Mutations in a minibinder against a cyanobacterial 4a-hydroxytetrahydrobiopterin dehydratase

The target was 4a-hydroxytetrahydrobiopterin dehydratase from Cyanophyceae.

Target sequence: MVLANKANSSPEDIGANLTPDEIKDSLGVLTGWDLVDGHHLHKAWTFQDFSSALDWVSHAGAICEKQGHHADFKLGWGYAEAITYTHQSEGLTRADIALATELDSIEGVDMS

Starting minibinder sequence: QNPRNPGLTFLLGALAEVDGQPLVLQVFRDEEGRLVVRRNRGDDQREILRSADKAAIAAKVRELDAEYGFHYQQNNQERITLVEALEILLAQ

A model of the two together, with the target as the first chain:
Amino acid sequence: MVLANKANSSPEDIGANLTPDEIKDSLGVLTGWDLVDGHHLHKAWTFQDFSSALDWVSHAGAICEKQGHHADFKLGWGYAEAITYTHQSEGLTRADIALATELDSIEGVDMS
Amino acid sequence: QNPRNPGLTFLLGALAEVDGQPLVLQVFRDEEGRLVVRRNRGDDQREILRSADKAAIAAKVRELDAEYGFHYQQNNQERITLVEALEILLAQ
């Protein structure tokens, strides 16, 4: 078993925690993301079935790998959720905003 | 064709949490042009209403939204209420 320490492996992911005003500004630009407990961002999406939700999570996972910053996901019939924060700082950094932004760019996968 | 929803075209969905568990509301259009409201708790998937009467569909969705407090989120859509989203879609 190999445990990855994200704080040591991706310096671009270690920025200063966003201030409350910066978080507010970012949420004003992001659509549908909520700040939970002053700690993490959360968003949910709905889909026509389980397969569509799974496909979305697979694309979202690829984005996480590309950025080197990883959300937690929940997946069920007809829905997916994403939770992002920076573990090293126990809060939100620009990496979380960059991830949320690109997750929002995923076009509907098998949505029709 | 989507084999899990044969003959149905997905129009919108919303998510609520009931006792810590997800509840998904979905609206489809069938091949005859009727609107279909479904309520899903995992594999427990129930058709609530199927009707060509748009007002009846909107009323039922409003009733369910008042009961459960759905959050409307569909593929990066701007956050509006479930009922507002449905009414916009039905006006098209």

All structures and binding effects described here were predicted by computation, and none was measured.

The first step introduced N40T/N76R into the binder. Asn40, on its third strand, lay against target Trp77, and the loop residue Asn76 hydrogen-bonded to the backbone of target Asp104. The variant's predicted affinity was about that of the parent, which was retained. The binder shifted on the target, with Thr40 still against Trp77 and Arg76 only grazing target Thr31 and Gly32. The bond to Asp104 therefore seemed dispensable.

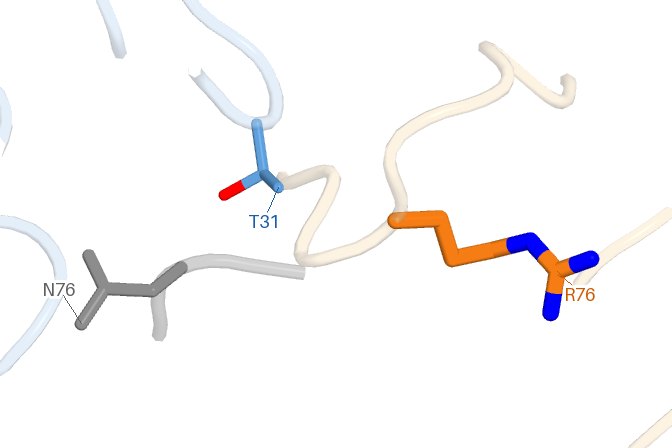
N76R near target Thr31, with the old binder laid onto the new pose, the old side chain gray, the new one orange and target residues blue. Each close-up shows one of several predicted models, with close polar atoms joined by dashes; only those that persist from model to model count as bonds in the text.

The next step, N40D/E78P, again replaced the asparagine beside target Trp77, together with a loop glutamate that brushed target Thr31. Under these mutations the interface was predicted to become far weaker, and they were discarded. No reliable bound arrangement emerged. A charge beside the indole ring or a proline constraining the loop could have been responsible.

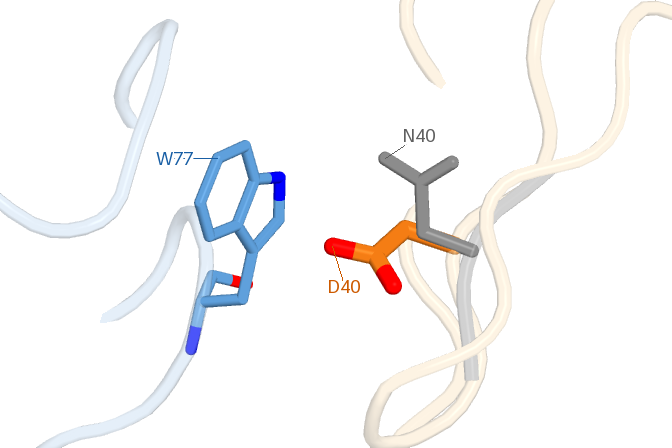
N40D and target Trp77, with the variant laid onto the earlier design's pose.

N2Q/N5T altered the binder's N-terminal loop, where Asn2 hydrogen-bonded to target Gln48 and Asp49, and Asn5 to the backbone of Gln48. The pair left the binder about equally potent in the model, and the parent stayed. Neither new residue held a steady contact, suggesting that these peripheral bonds offered little advantage over bonding to water.

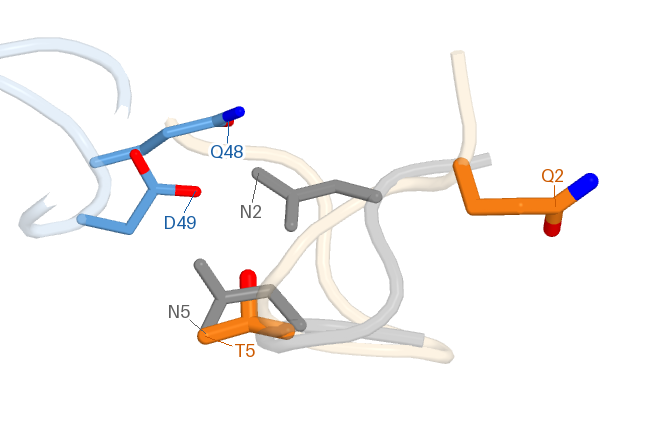
N2Q/N5T beside target Gln48 and Asp49.

Q73N/N76T changed two binder loop residues: Gln73, which skimmed target Gly32, Lys43 and Ala44, and Asn76, with its bond to Asp104. Computed affinity was higher, and the variant became the parent. Asn73 hydrogen-bonded to the backbone of Ala44, Thr76 lightly touched Thr31, and binder Arg79 gained a bond to the backbone of target Trp33. The shorter amide may have been better placed to reach the target strand, although neither mutation was tested alone.

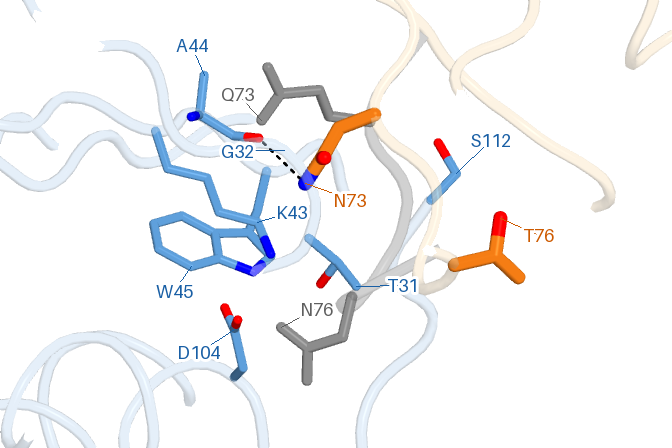
Q73N/N76T among target residues including Thr31, Ala44 and Asp104.

In L15F/Q74M, the first-strand residue Leu15 had rested on target Tyr79 and Glu81, while the loop residue Gln74 had scarcely reached Thr31. The variant's affinity was predicted to be far higher than the parent's, and both mutations were carried forward. Phe15 kept the leucine's partners and added target Ala44, whereas Met74 made only glancing contact with Thr31 and Lys43. Elsewhere, binder Thr76 gained a backbone bond to Thr31, and Arg79 exchanged its Trp33 bond and a salt bridge with target Asp34 for a bond to the backbone of target Leu27. The broad aromatic ring plausibly covered more of the target's sheet, but the gain belonged to the pair.

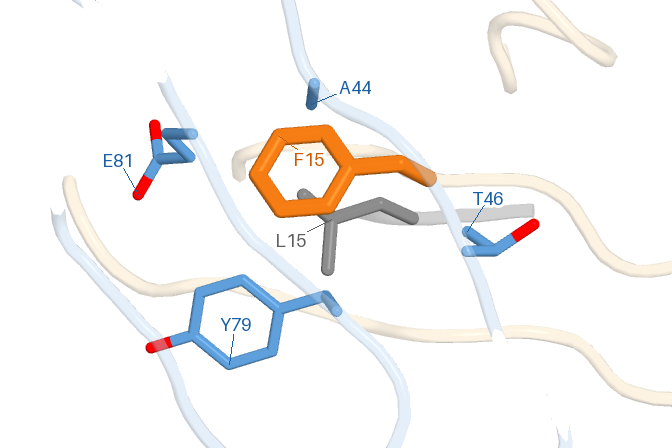
L15F with target Ala44, Thr46, Tyr79 and Glu81.

A14Y/R38W placed aromatic residues on the binder's first and third strands, where Ala14 had just reached target Thr46 and Arg38 had grazed Trp77. With this change the modelled interface became much weaker, and the parent was kept. Tyr14 touched Thr46 no more than alanine had, and Trp38 found no stable partner. Contacts elsewhere were both gained and lost, leaving the size of the decline unexplained.

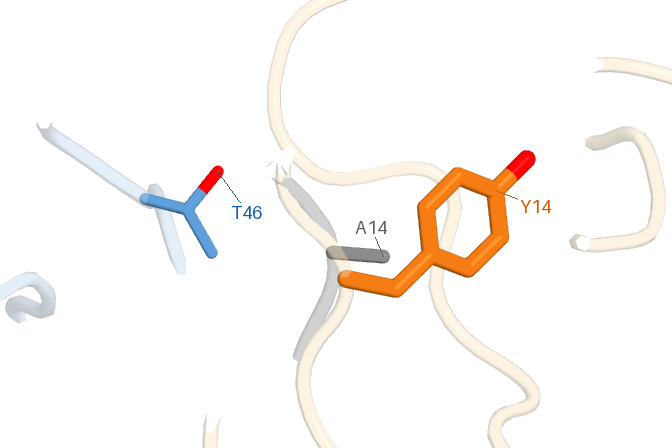
A14Y beside target Thr46.

N40W/Q77S replaced the binder asparagine lying against target Trp77 and a loop glutamine at the edge of Thr31. These mutations rendered the binder far less potent in the prediction and were dropped. Trp40 still lay on Trp77 and Ser77 stayed marginal, but binder Gln45 lost its packing on Trp77, and Arg79 lost its bonds to the backbone of target Leu27 and Leu30. The large ring may have crowded out its neighbor.

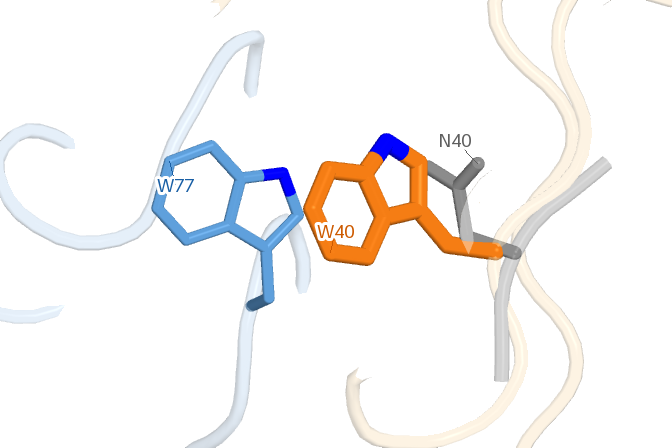
N40W against target Trp77.

The following step was F10L/N73D. Binder Phe10, on the first strand, was nestled among target Phe47, Gln48, Asp110, Met111 and Ser112; Asn73, in this model of the parent, only brushed Ser112. Predicted affinity was far lower, so the parent stood. The variant could not be placed on the target with confidence. Leucine may have underfilled the phenylalanine's site, or Asp73 may have been unwelcome near the target's acidic C-terminus.

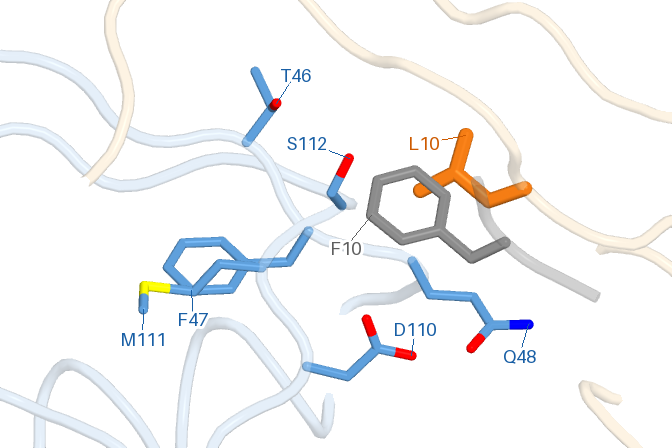
F10L with target residues including Phe47, Gln48 and Met111.

P22M/R79Q changed binder Pro22, which sat on the second strand against target Tyr79, and the loop arginine bonded to the backbone of Leu27 and Leu30. The variant appeared to have much less affinity than the parent in the calculation and was set aside. Met22 still met Tyr79, but binder Phe15 moved off Tyr79 and Glu81 onto Thr46, and Gln79 merely skimmed Thr31 and Gly32. Displacing the ring and losing the arginine's long reach were both plausible costs.

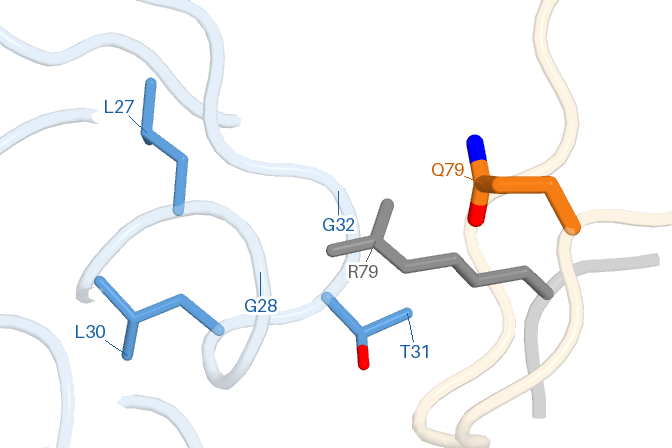
R79Q beside target Leu27, Leu30, Thr31 and Gly32.

F15M/E78D replaced the binder ring spanning target Ala44, Tyr79 and Glu81, along with a loop glutamate that now had no consistent contact. Under this pair the interface was expected to weaken greatly, and the parent was unchanged. Met15 kept Tyr79 and Glu81 but missed Ala44, Asp78 found no partner, and binder Arg79 lost both backbone bonds. A flexible hydrophobic chain was apparently a poor substitute for a flat ring.

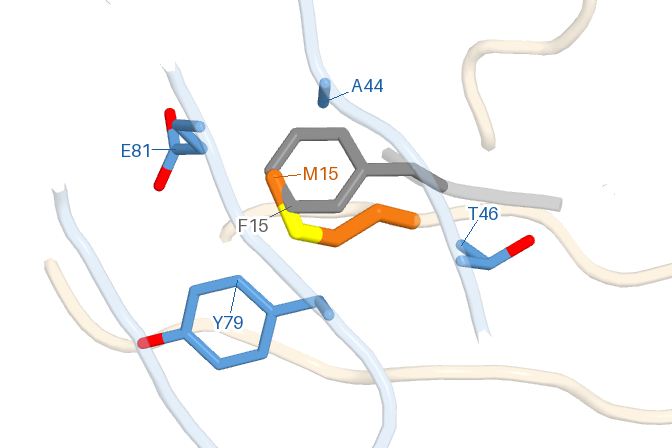
F15M with target Ala44, Thr46, Tyr79 and Glu81.

F15L/M74N restored the original leucine at that strand position and replaced the loop methionine bordering target Thr31 and Lys43. The mutations were predicted to make the binder far less potent and were not adopted. Leu15 also missed Ala44, and Asn74 made no lasting contact. Binder Arg79 swung from Leu27 and Leu30 back to Trp33 and Asp34. This was consistent with a role for Phe15, though the loss of Met74 could also have mattered.

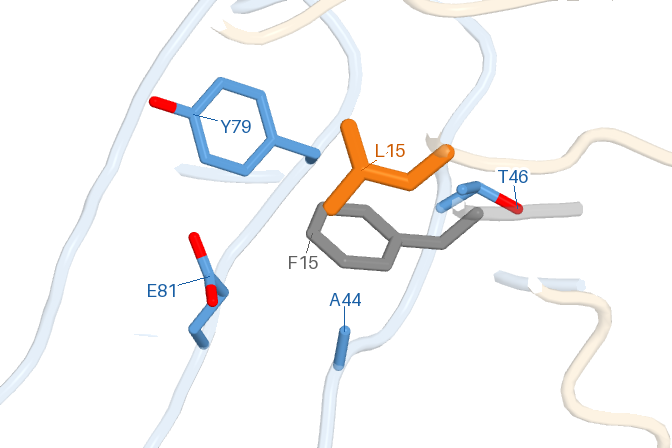
F15L with target Ala44, Thr46, Tyr79 and Glu81.

N40F/R79N returned to binder Asn40, beside target Trp77, and Arg79, bonded to the Leu27 and Leu30 backbone. Computed affinity fell far below that of the parent, which was retained. Phe40 lay on Trp77 but, as with Trp40, binder Gln45 lost its contact there, and Asn2 also left Asp49. Asn79 only grazed Thr31 and Gly32. The recurring changes suggested crowding at position 40 and insufficient reach at 79, without separating the two.

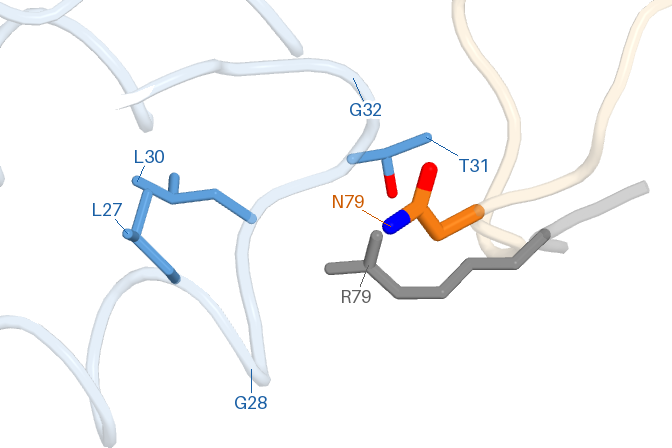
R79N beside target Leu27, Leu30, Thr31 and Gly32.

F10N/G13S altered two first-strand residues of the binder: Phe10, in its site around target Phe47 and Met111, and Gly13, whose backbone hydrogen-bonded to target Thr46 and Ser112. The variant's predicted affinity was far below the parent's, and it was abandoned. The model offered no dependable complex. A small polar residue probably suited the phenylalanine's site poorly, and a side chain at position 13 may have obstructed the close approach of the backbones.

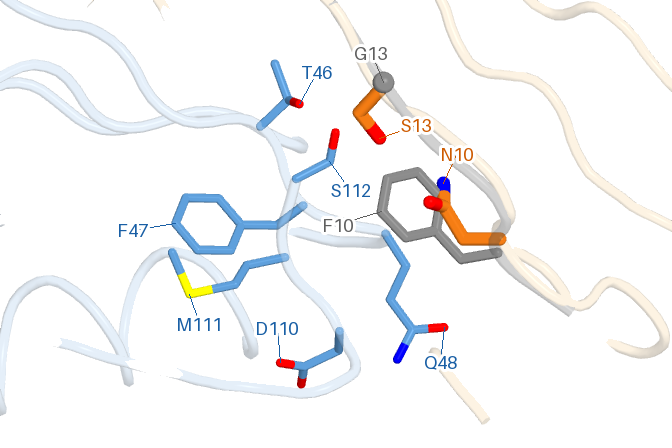
F10N/G13S near target Thr46, Phe47 and Met111, with the variant laid onto the earlier design's pose.

H71K/E78R introduced two basic residues into the binder's loop, where His71 had lightly touched target Asp34 and Glu78 had lacked a steady partner. The interface was predicted to become stronger, and this variant became the parent. Lys71 formed a salt bridge with Asp34 and a hydrogen bond to the backbone of Gly32, although binder Thr76 lost its bond to Thr31. The long, charged lysine offered the likeliest explanation. Arg78 made no steady contact but might have helped by complementing the target's net negative charge.

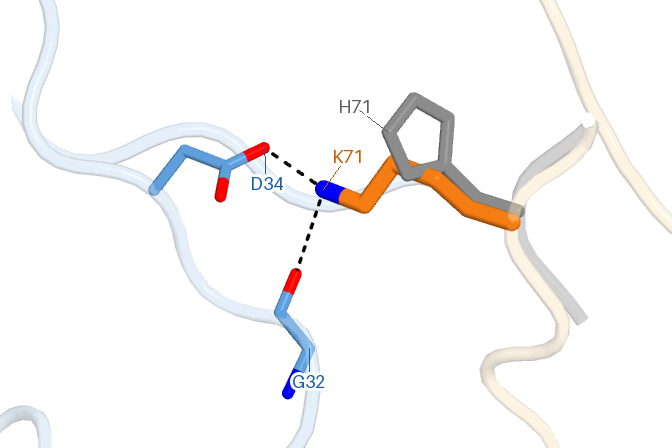
H71K with target Gly32 and Asp34.

R4H/G42Q changed two binder loop residues near target Trp77, on which Arg4 lay and which Gly42 only just reached. The pair made the binder less potent in the model, and the parent was kept. His4 still lay on the ring and Gln42 remained peripheral, while binder Asn2 traded its Trp77 contact for a bond to Gln48. These small changes gave no clear cause, though losing a cation beside the indole may have contributed.

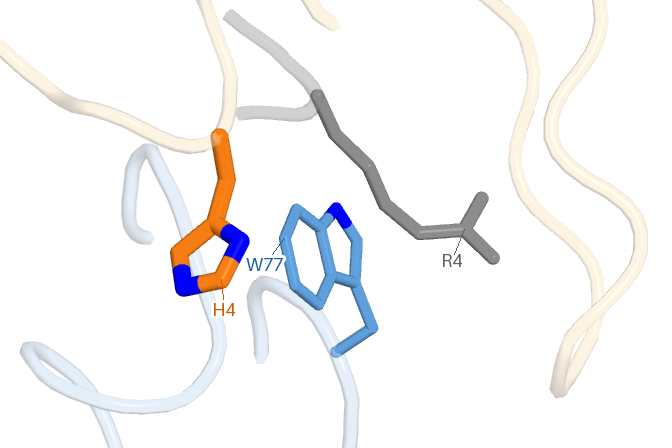
R4H against target Trp77.

F15L/N73Q reverted two binder positions. Phe15 covered target Ala44, Tyr79 and Glu81, and Asn73 lay against Lys43 while bonding to the Ala44 backbone. Predicted affinity was far lower, and the parent remained. Leu15 again missed Ala44, Gln73 held no steady contact, and binder Arg79 left Leu27 and Leu30 for Trp33. Losing both contacts with Ala44 probably contributed, and retaining Met74 was not enough to compensate.

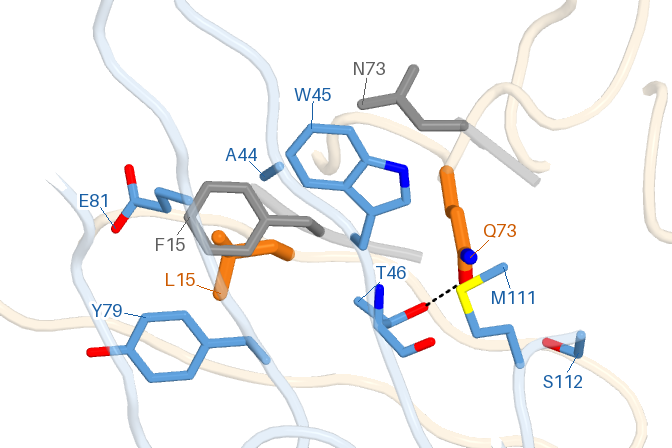
F15L/N73Q among target residues including Ala44, Tyr79 and Glu81.

The best design overall thus carried L15F/H71K/Q73N/Q74M/N76T/E78R. It was predicted to bind far better than the starting design, through a confidently modelled interface in which Met74 now lay against target Val109, Asp110 and Met111.

Final minibinder sequence: QNPRNPGLTFLLGAFAEVDGQPLVLQVFRDEEGRLVVRRNRGDDQREILRSADKAAIAAKVRELDAEYGFKYNMNTQRRITLVEALEILLAQ

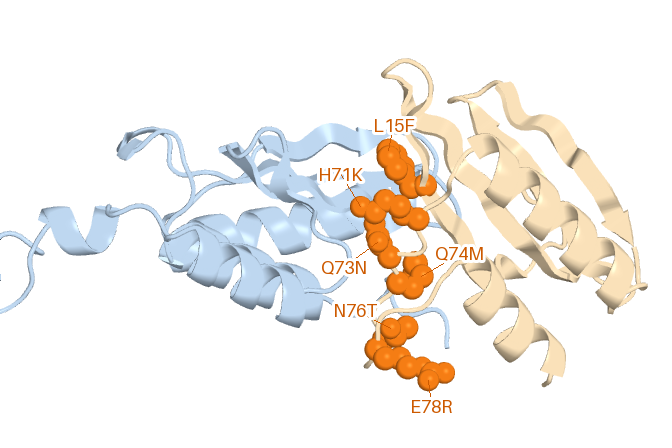
The whole final complex, with the target pale blue, the binder pale orange and side chains that differ from the start shown as orange spheres.

Because mutations were made in pairs, preferences at single positions remained inferences. The predictions favored phenylalanine at binder position 10, against target Phe47, Gln48 and Met111, and at position 15, across Ala44, Tyr79 and Glu81. Gly13 supplied a backbone bond to Thr46, while binder Pro22 and Val24 on Tyr79, and Gln26 bonded to the Phe47 and Gln48 backbone, were retained from the start. In the binder's loop, the models preferred a short neutral amide at 73 for the Ala44 backbone, lysine at 71 for Asp34 and Gly32, and arginine at 79 for the Leu27 and Leu30 backbone. They tolerated losing the original hydrogen bonds at positions 2, 5 and 76. They disfavored variants with a nonaromatic residue at 10 or 15, a shorter neutral residue at 79, aspartate at 40 or 73, or added aromatic bulk at 38 or 40 beside target Trp77.